The target was a DUF59 domain-containing protein from an archaeon of the phylum Nitrososphaerota. Its binding site was mostly helical, with a few loop residues at the margins, and offered a hydrophobic patch bordered by polar, often acidic, side chains. The starting design was an 80-residue minibinder that met this surface with its first two helices.

Target sequence: MDKEKVLDQIWENLSYVIDPEVGVSILDLNLVQKLELSDDGTVNIEVRMTTPACPAMLAYQLANDVVEALKKVPEVKKINFKLLDHYMADQINEAIKESLEEKPA

Starting binder sequence: NEEEEIEAEFKDVMGEVFRLLDRIRRKIKREGDEELARKLRELERAFMELVDLYEEADLEGKKEIIKKMKEIVERELEKN

Here is the predicted structure of the unmutated complex.
Amino acid sequence: MDKEKVLDQIWENLSYVIDPEVGVSILDLNLVQKLELSDDGTVNIEVRMTTPACPAMLAYQLANDVVEALKKVPEVKKINFKLLDHYMADQINEAIKESLEEKPA
Amino acid sequence: NEEEEIEAEFKDVMGEVFRLLDRIRRKIKREGDEELARKLRELERAFMELVDLYEEADLEGKKEIIKKMKEIVERELEKN
Repeated sequence: MDKEKVLDQIWENLSYVIDPEVGVSILDLNLVQKLELSDDGTVNIEVRMTTPACPAMLAYQLANDVVEALKKVPEVKKINFKLLDHYMADQINEAIKESLEEKPA
Repeated sequence: NEEEEIEAEFKDVMGEVFRLLDRIRRKIKREGDEELARKLRELERAFMELVDLYEEADLEGKKEIIKKMKEIVERELEKN
């Protein structure tokens, strides 16, 4: 795969993900703390919340929006996602594990 | 340290809520069920309201809200 081209598509898709509390792209807020793409199509991504006390339902929504944005990229075959800096991060990360293992259609 | 126990119970129940919502989301993607998608959004709004109320409630109110959230989760797992 052309990793530079795929990474560009990943960053473009992530630019449309909006922090639902602030109403601004997560890229403008610098919330993506880690983004790595492997040759086998595995993405490792870590996203932080702007505050640890952000409403839990909004943090869950944001996690899902990030995962769905990555799934839209055909070359992405596996997603390792971790939500950081939130009081419910462990619960959210555990809850979405099966969604992370579902193949993009 | 009753406050800490209630907060731990709230986190446990929120874990159950997230697992329920994720299970429904995955079912919608597999089956393309628009009616279930509307149900998911209604559940999300309901839990968001309960979380907001929990944050403002006194200790007894927090317990009642946790109980309500558990009842909703149990009811919805029986359906899905």

All structures were computer models, and every effect on binding was predicted from them rather than measured.

The first swap was Gly15→Leu in binder helix 1, where the glycine only grazed the target's Gln91. Predicted binding was improved, and the swap was kept. Leucine lay against target Gln91 and Glu94, and binder Arg19 gained a salt bridge to Glu94, although binder Asp22 lost contact with target Ala95. The side chain probably filled empty space, and leucine also suits a helix better than glycine does.

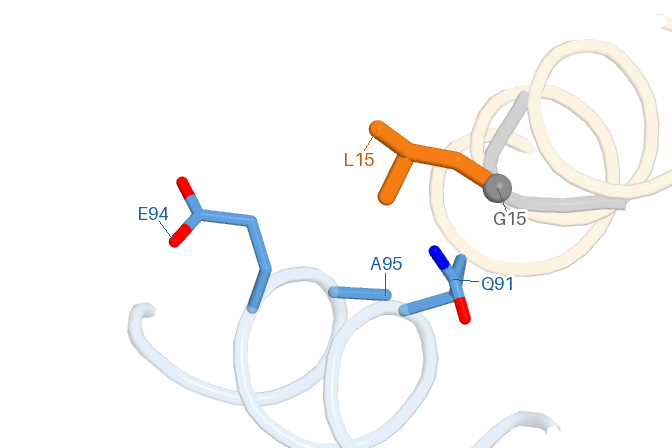
Gly15→Leu beside target Gln91, Glu94 and Ala95, with the old side chain in gray, the new one in orange and target residues in blue. Dashes in these pictures mark polar contacts in a single prediction; the text goes by what most predictions agree on, which may be fewer bonds.

In binder helix 2, Glu44→Arg reversed the charge of a residue that lightly brushed target Met57. It was predicted to be neutral, so glutamate stayed. Arginine rested more fully on Met57 and hydrogen-bonded to target Gln61, but these contacts brought no evident advantage.

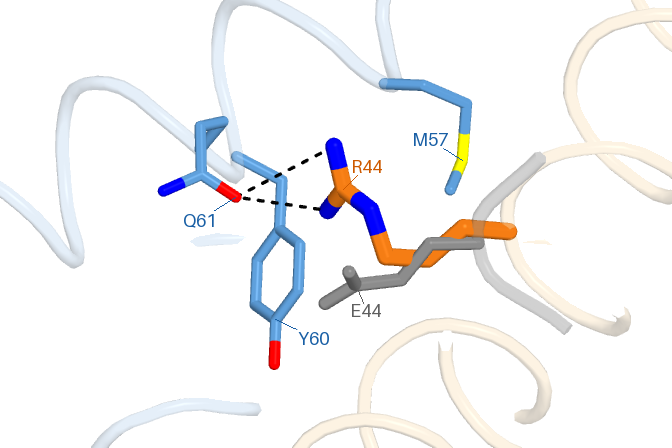
Glu44→Arg with target Met57, Tyr60 and Gln61.

Leu15→Asn put a polar side chain of similar size where the binder's leucine covered target Gln91 and Glu94. The modelled interface deteriorated sharply. Asparagine reached only Gln91, and contacts vanished along the helix, between binder Phe10 and target Met88, binder Arg19 and target Ala95, and the backbone of binder Asp22 and target Tyr60. Like glycine, asparagine offers little nonpolar surface and forms helices poorly, which may explain the preference for leucine.

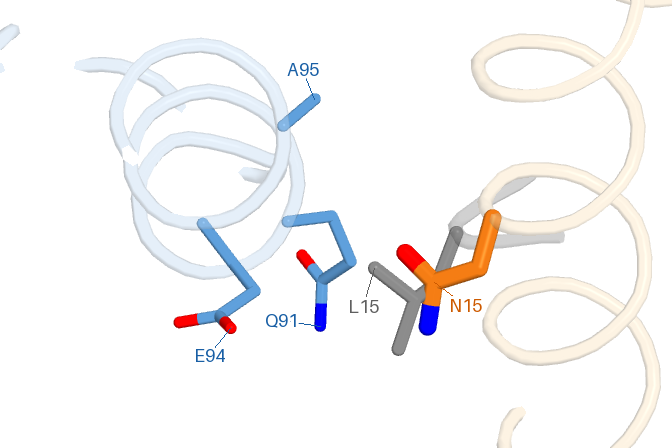
Leu15→Asn with target Gln91, Glu94 and Ala95.

Phe18→Tyr added a hydroxyl to the binder ring seated among target Ala56, Tyr60, Gln91 and Ile92. Predicted binding was unchanged, and phenylalanine was retained. Tyrosine occupied much the same place, also touching target Ala95 and hydrogen-bonding to the backbone of Ala56. The new bond may only have repaid the cost of taking the hydroxyl out of water.

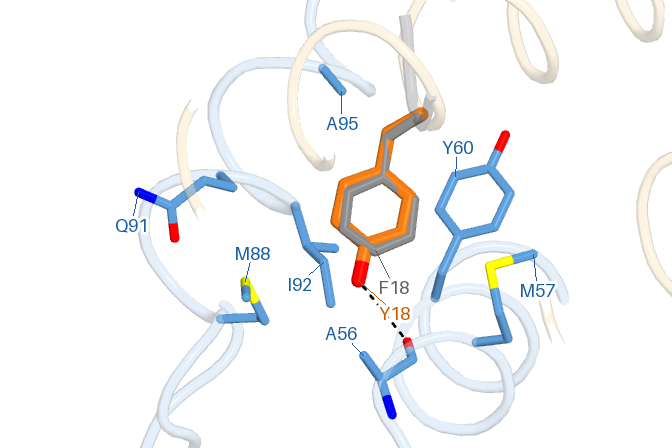
Phe18→Tyr among target Ala56, Tyr60, Gln91, Ile92 and Ala95.

Phe18→Met replaced the same ring, in the same pocket, with a flexible chain. This mutant was predicted to bind far worse than the best design so far. Methionine still met target Tyr60, Gln91 and Ile92 but missed Ala56, and binder Leu21 lost contact with Tyr60. Binder Asp22 traded its backbone hydrogen bond to Tyr60 for simple contact and came close to the like charge of target Glu98. Since tyrosine had been tolerated, the pocket seemed to need the broad, rigid shape of an aromatic ring.

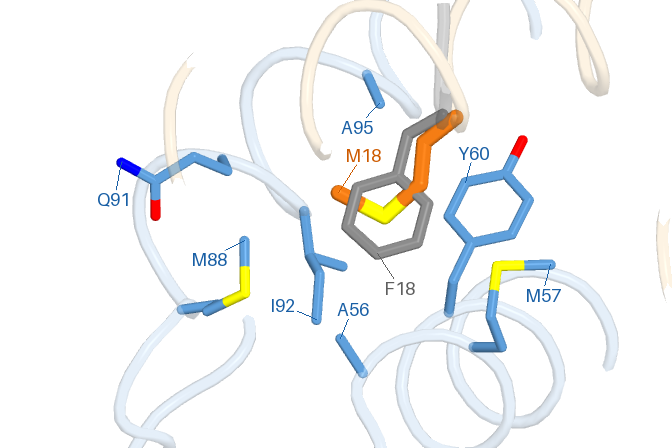
Phe18→Met among target Ala56, Tyr60, Gln91 and Ile92.

At the edge of the site, Lys29→Glu changed a binder lysine that formed a salt bridge with target Glu68 while lying near target Lys71. The swap was expected neither to help nor to hurt, and was set aside. Glutamate paired with Lys71 and now sat near Glu68, so attraction and repulsion had apparently just changed partners.

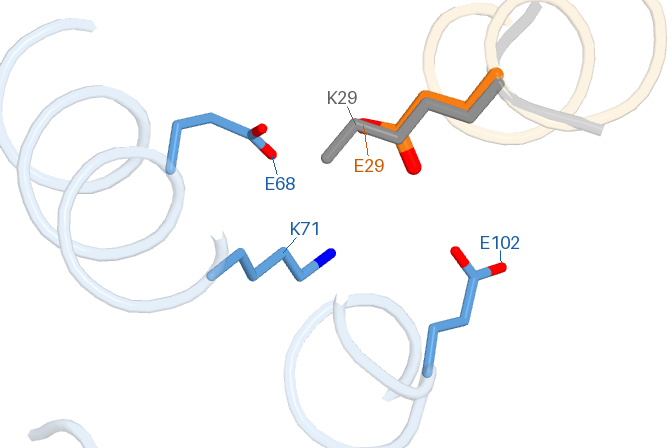
Lys29→Glu with target Glu68, Lys71 and Glu102.

Arg19→Gln removed the charge from a binder residue that paired with target Glu94 and leaned on Ala95. The modelled interface was about as good as before, and arginine remained. Glutamine kept the Ala95 contact without the salt bridge, suggesting that this charge pair contributed little.

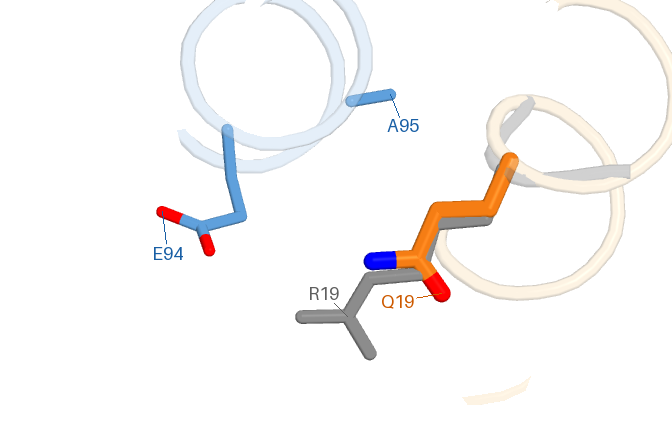
Arg19→Gln with target Glu94 and Ala95.

Lys29→Met placed an uncharged chain where the binder's lysine lay near target Glu68 and Lys71. It was predicted to be neutral and was not adopted. Methionine only skimmed Glu68, and losing the attraction and the repulsion together plausibly left the balance where it was.

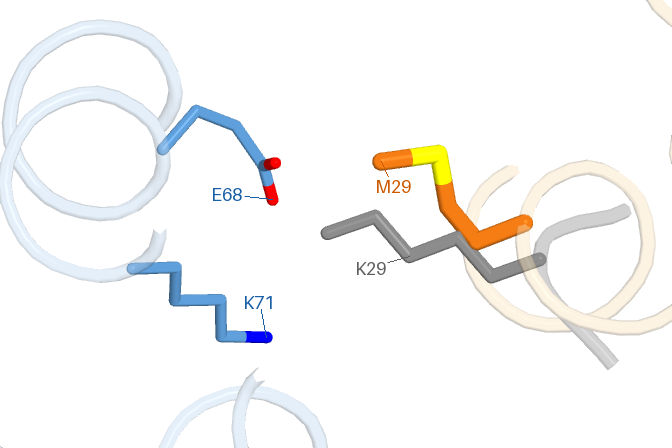
Lys29→Met with target Glu68 and Lys71.

Phe10→Met exchanged a binder ring that rested on Met88, in a loop of the target. Predicted binding was essentially unchanged, so the ring stayed. Methionine made only slight contact with Met88, which implied that this aromatic residue mattered much less than binder Phe18.

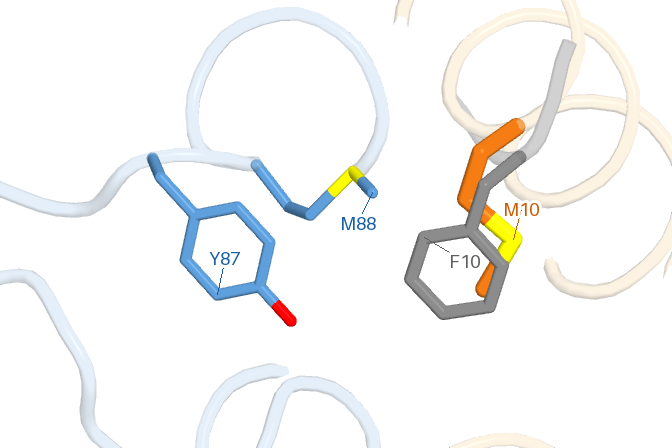
Phe10→Met with target Tyr87 and Met88.

Arg25→Gln shortened a binder side chain lying against target Asn64. The mutant was predicted to bind about as well as the best design so far and was not taken forward. Glutamine scarcely reached Asn64, so close contact there appeared dispensable.

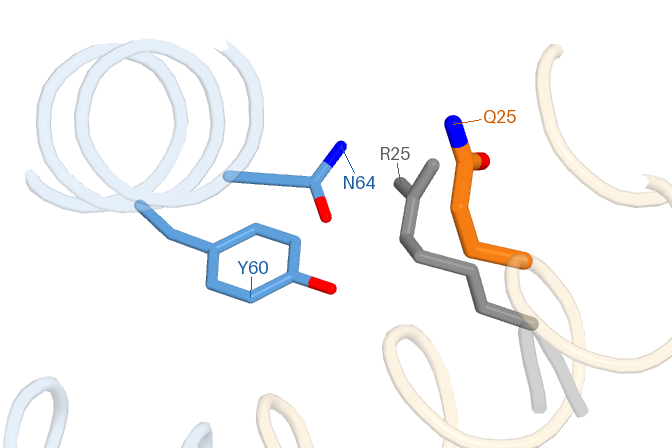
Arg25→Gln with target Tyr60 and Asn64.

In binder helix 2, Val51→Glu replaced a residue in only marginal contact with target Met57. The modelled interface improved, and this mutant, which also carried Leu15, became the best design so far. Glutamate settled against target Pro55 and Ala56 and hydrogen-bonded to the backbone of Ala56 and Met57, while binder Phe18 gained contact with Met57. Ala56 and Met57 begin a target helix, where free backbone NH groups and a partial positive charge favor a carboxylate, so Glu51 probably acted as a helix cap.

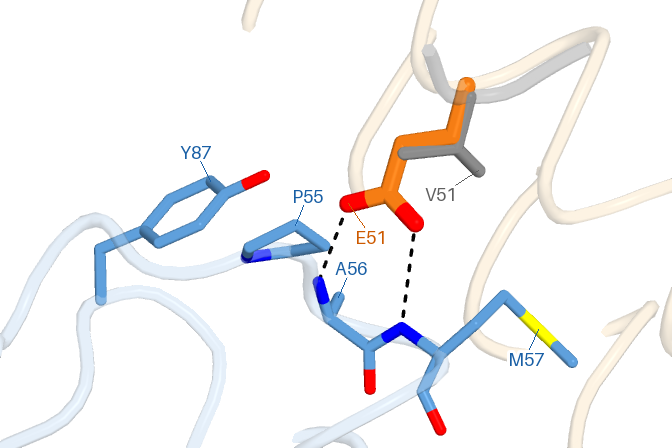
Val51→Glu with target Pro55, Ala56, Met57 and Tyr87.

Arg19→Trp brought a large ring to the binder position that paired with target Glu94 and touched Ala95. It was predicted to be neutral and was left out. Like glutamine before it, tryptophan kept only the Ala95 contact, and its extra bulk seemed to find nothing to fill.

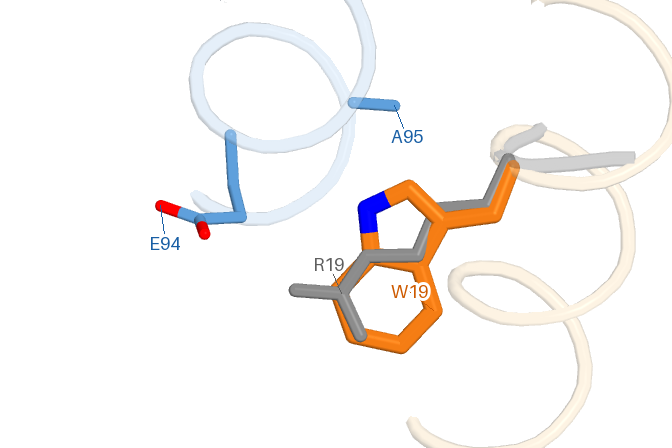
Arg19→Trp with target Glu94 and Ala95.

Arg25→Gln was then tried in the binder carrying Glu51, where the arginine still lay against target Asn64. Predicted binding was again unchanged, and arginine was retained. This time glutamine hydrogen-bonded to Asn64, but one polar contact at the rim was apparently worth about as much as another.

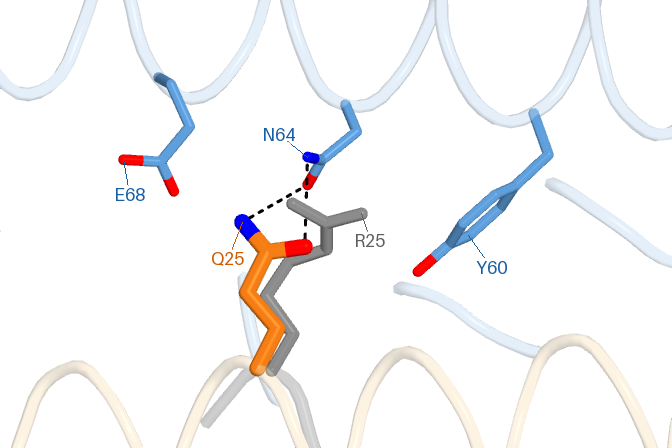
Arg25→Gln with target Tyr60, Asn64 and Glu68.

Arg26→Gly removed a binder side chain that ran along target Glu98, Ser99 and Glu102 and formed a salt bridge with Glu98. The modelled interface neither improved nor deteriorated appreciably, and the swap was not kept. Glycine had no lasting contact with the target. Among other shifts, binder Asp22 lost its hydrogen bond to Ser99 but gained contact with target Tyr60, and binder Arg19 took over the pairing with Glu98, which may have compensated.

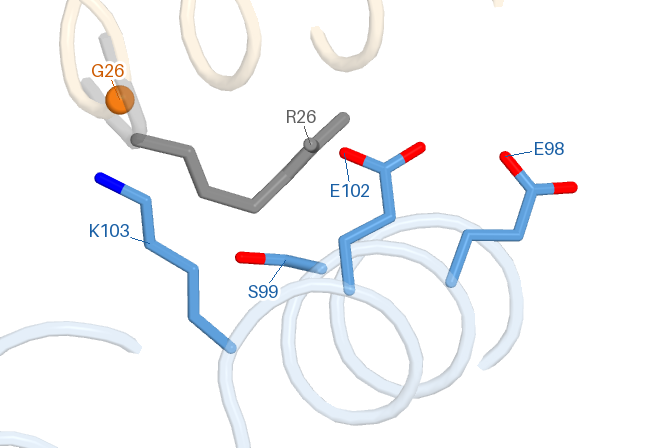
Arg26→Gly with target Glu98, Ser99, Glu102 and Lys103.

Glu51→Asn put a shorter, neutral residue where the binder's glutamate touched target Pro55 and engaged the backbone of Ala56 and Met57. Predicted binding was greatly reduced. Asparagine preserved the backbone hydrogen bonds and lay against Met57, but no longer fitted against Pro55 and Ala56, and binder Phe10 parted from target Met88. Hydrogen bonds alone therefore seemed insufficient, and glutamate's charge, its reach or both were probably what counted.

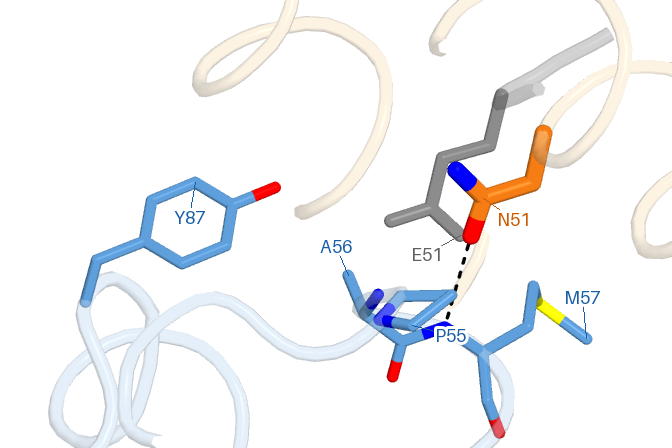
Glu51→Asn with target Pro55, Ala56, Met57 and Tyr87.

Glu4→Ala altered a residue near the start of binder helix 1 that made no consistent contact with the target. It was expected to make no real difference, and glutamate stayed. Alanine was likewise out of reach, as fits a position away from the interface.

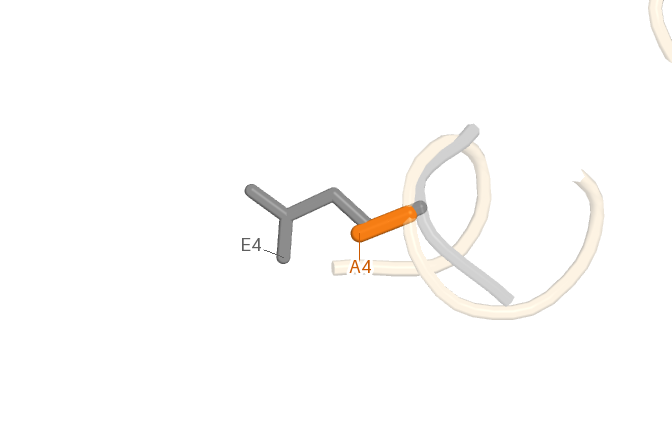
Glu4→Ala, with no target residue near enough to be drawn.

Asp22→Leu changed a binder residue that hydrogen-bonded to target Ser99 and, through its own backbone, to target Tyr60. The swap was predicted to be beneficial and was kept. Leucine nestled among target Tyr60, Ala95, Ile96 and Ser99, a largely nonpolar recess that probably suited it better than a charged group. Its neighbors rearranged too. Binder Arg25 gained a hydrogen bond to Tyr60, binder Lys11 reached target Gln91, and binder Arg19 left Ala95 and paired with target Glu98. Binder Phe18 and Arg26 eased away from target Met57 and Glu98, respectively.

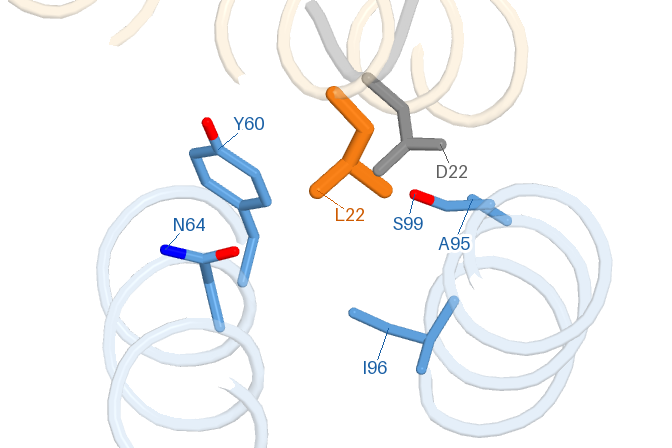
Asp22→Leu with target Tyr60, Ala95, Ile96 and Ser99.

Glu44→Val replaced a binder glutamate that by now lay against target Met57 and Tyr60 and hydrogen-bonded to Tyr60 and Gln61. This mutant was predicted to bind worse. Valine kept only the Met57 contact, and binder Arg25 lost its hydrogen bond to Tyr60. Arginine had been tolerated here in an earlier design, so a long polar side chain seemed to matter more than a particular charge.

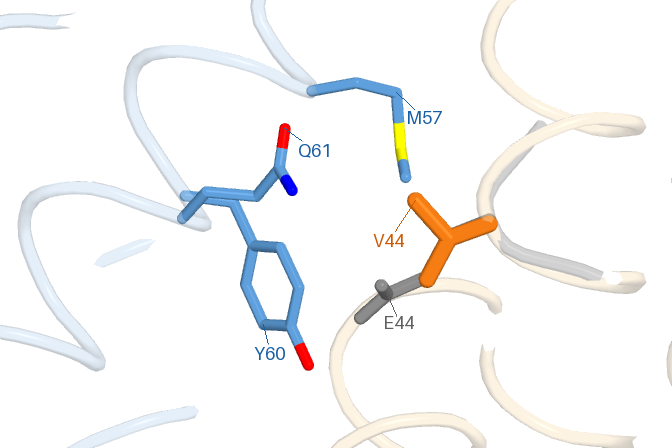
Glu44→Val with target Met57, Tyr60 and Gln61.

The best design overall was Gly15→Leu + Asp22→Leu + Val51→Glu. It was predicted to bind far better than the starting design, and its interface was modelled with confidence.

Final binder sequence: NEEEEIEAEFKDVMLEVFRLLLRIRRKIKREGDEELARKLRELERAFMELEDLYEEADLEGKKEIIKKMKEIVERELEKN

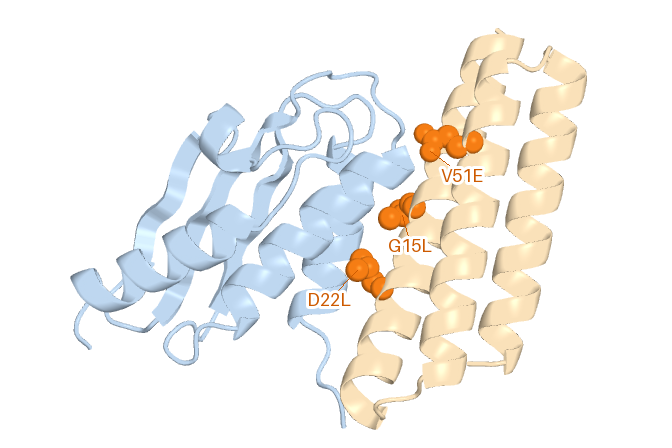
The whole final complex, with the target in pale blue, the binder in pale orange and the side chains that differ from the start as orange spheres.

Taken together, the predictions favored a nonpolar stripe along binder helix 1: leucine at 15 against target Gln91, Glu94 and Ala95, an aromatic ring at 18 among target Ala56, Tyr60 and Ile92, and leucine at 22 between target Tyr60 and Ile96. Binder Met14, Leu21, Phe47 and Met48 surrounded target Met57 in the final model, although their importance was never tested. On binder helix 2, the predictions favored a long polar residue at 44, within reach of target Tyr60 and Gln61, and glutamate at 51, which met the target backbone at Ala56 and Met57 and in the final model also hydrogen-bonded to target Tyr87.

Binder positions 4, 10, 19, 25, 26 and 29 tolerated the individual swaps tried, and rearranging salt bridges around the rim offered no predicted gain. The choices the predictions disfavored were glycine or asparagine at 15, loss of the ring at 18, aspartate at 22, a short hydrophobic side chain at 44, and a shorter, uncharged one at 51.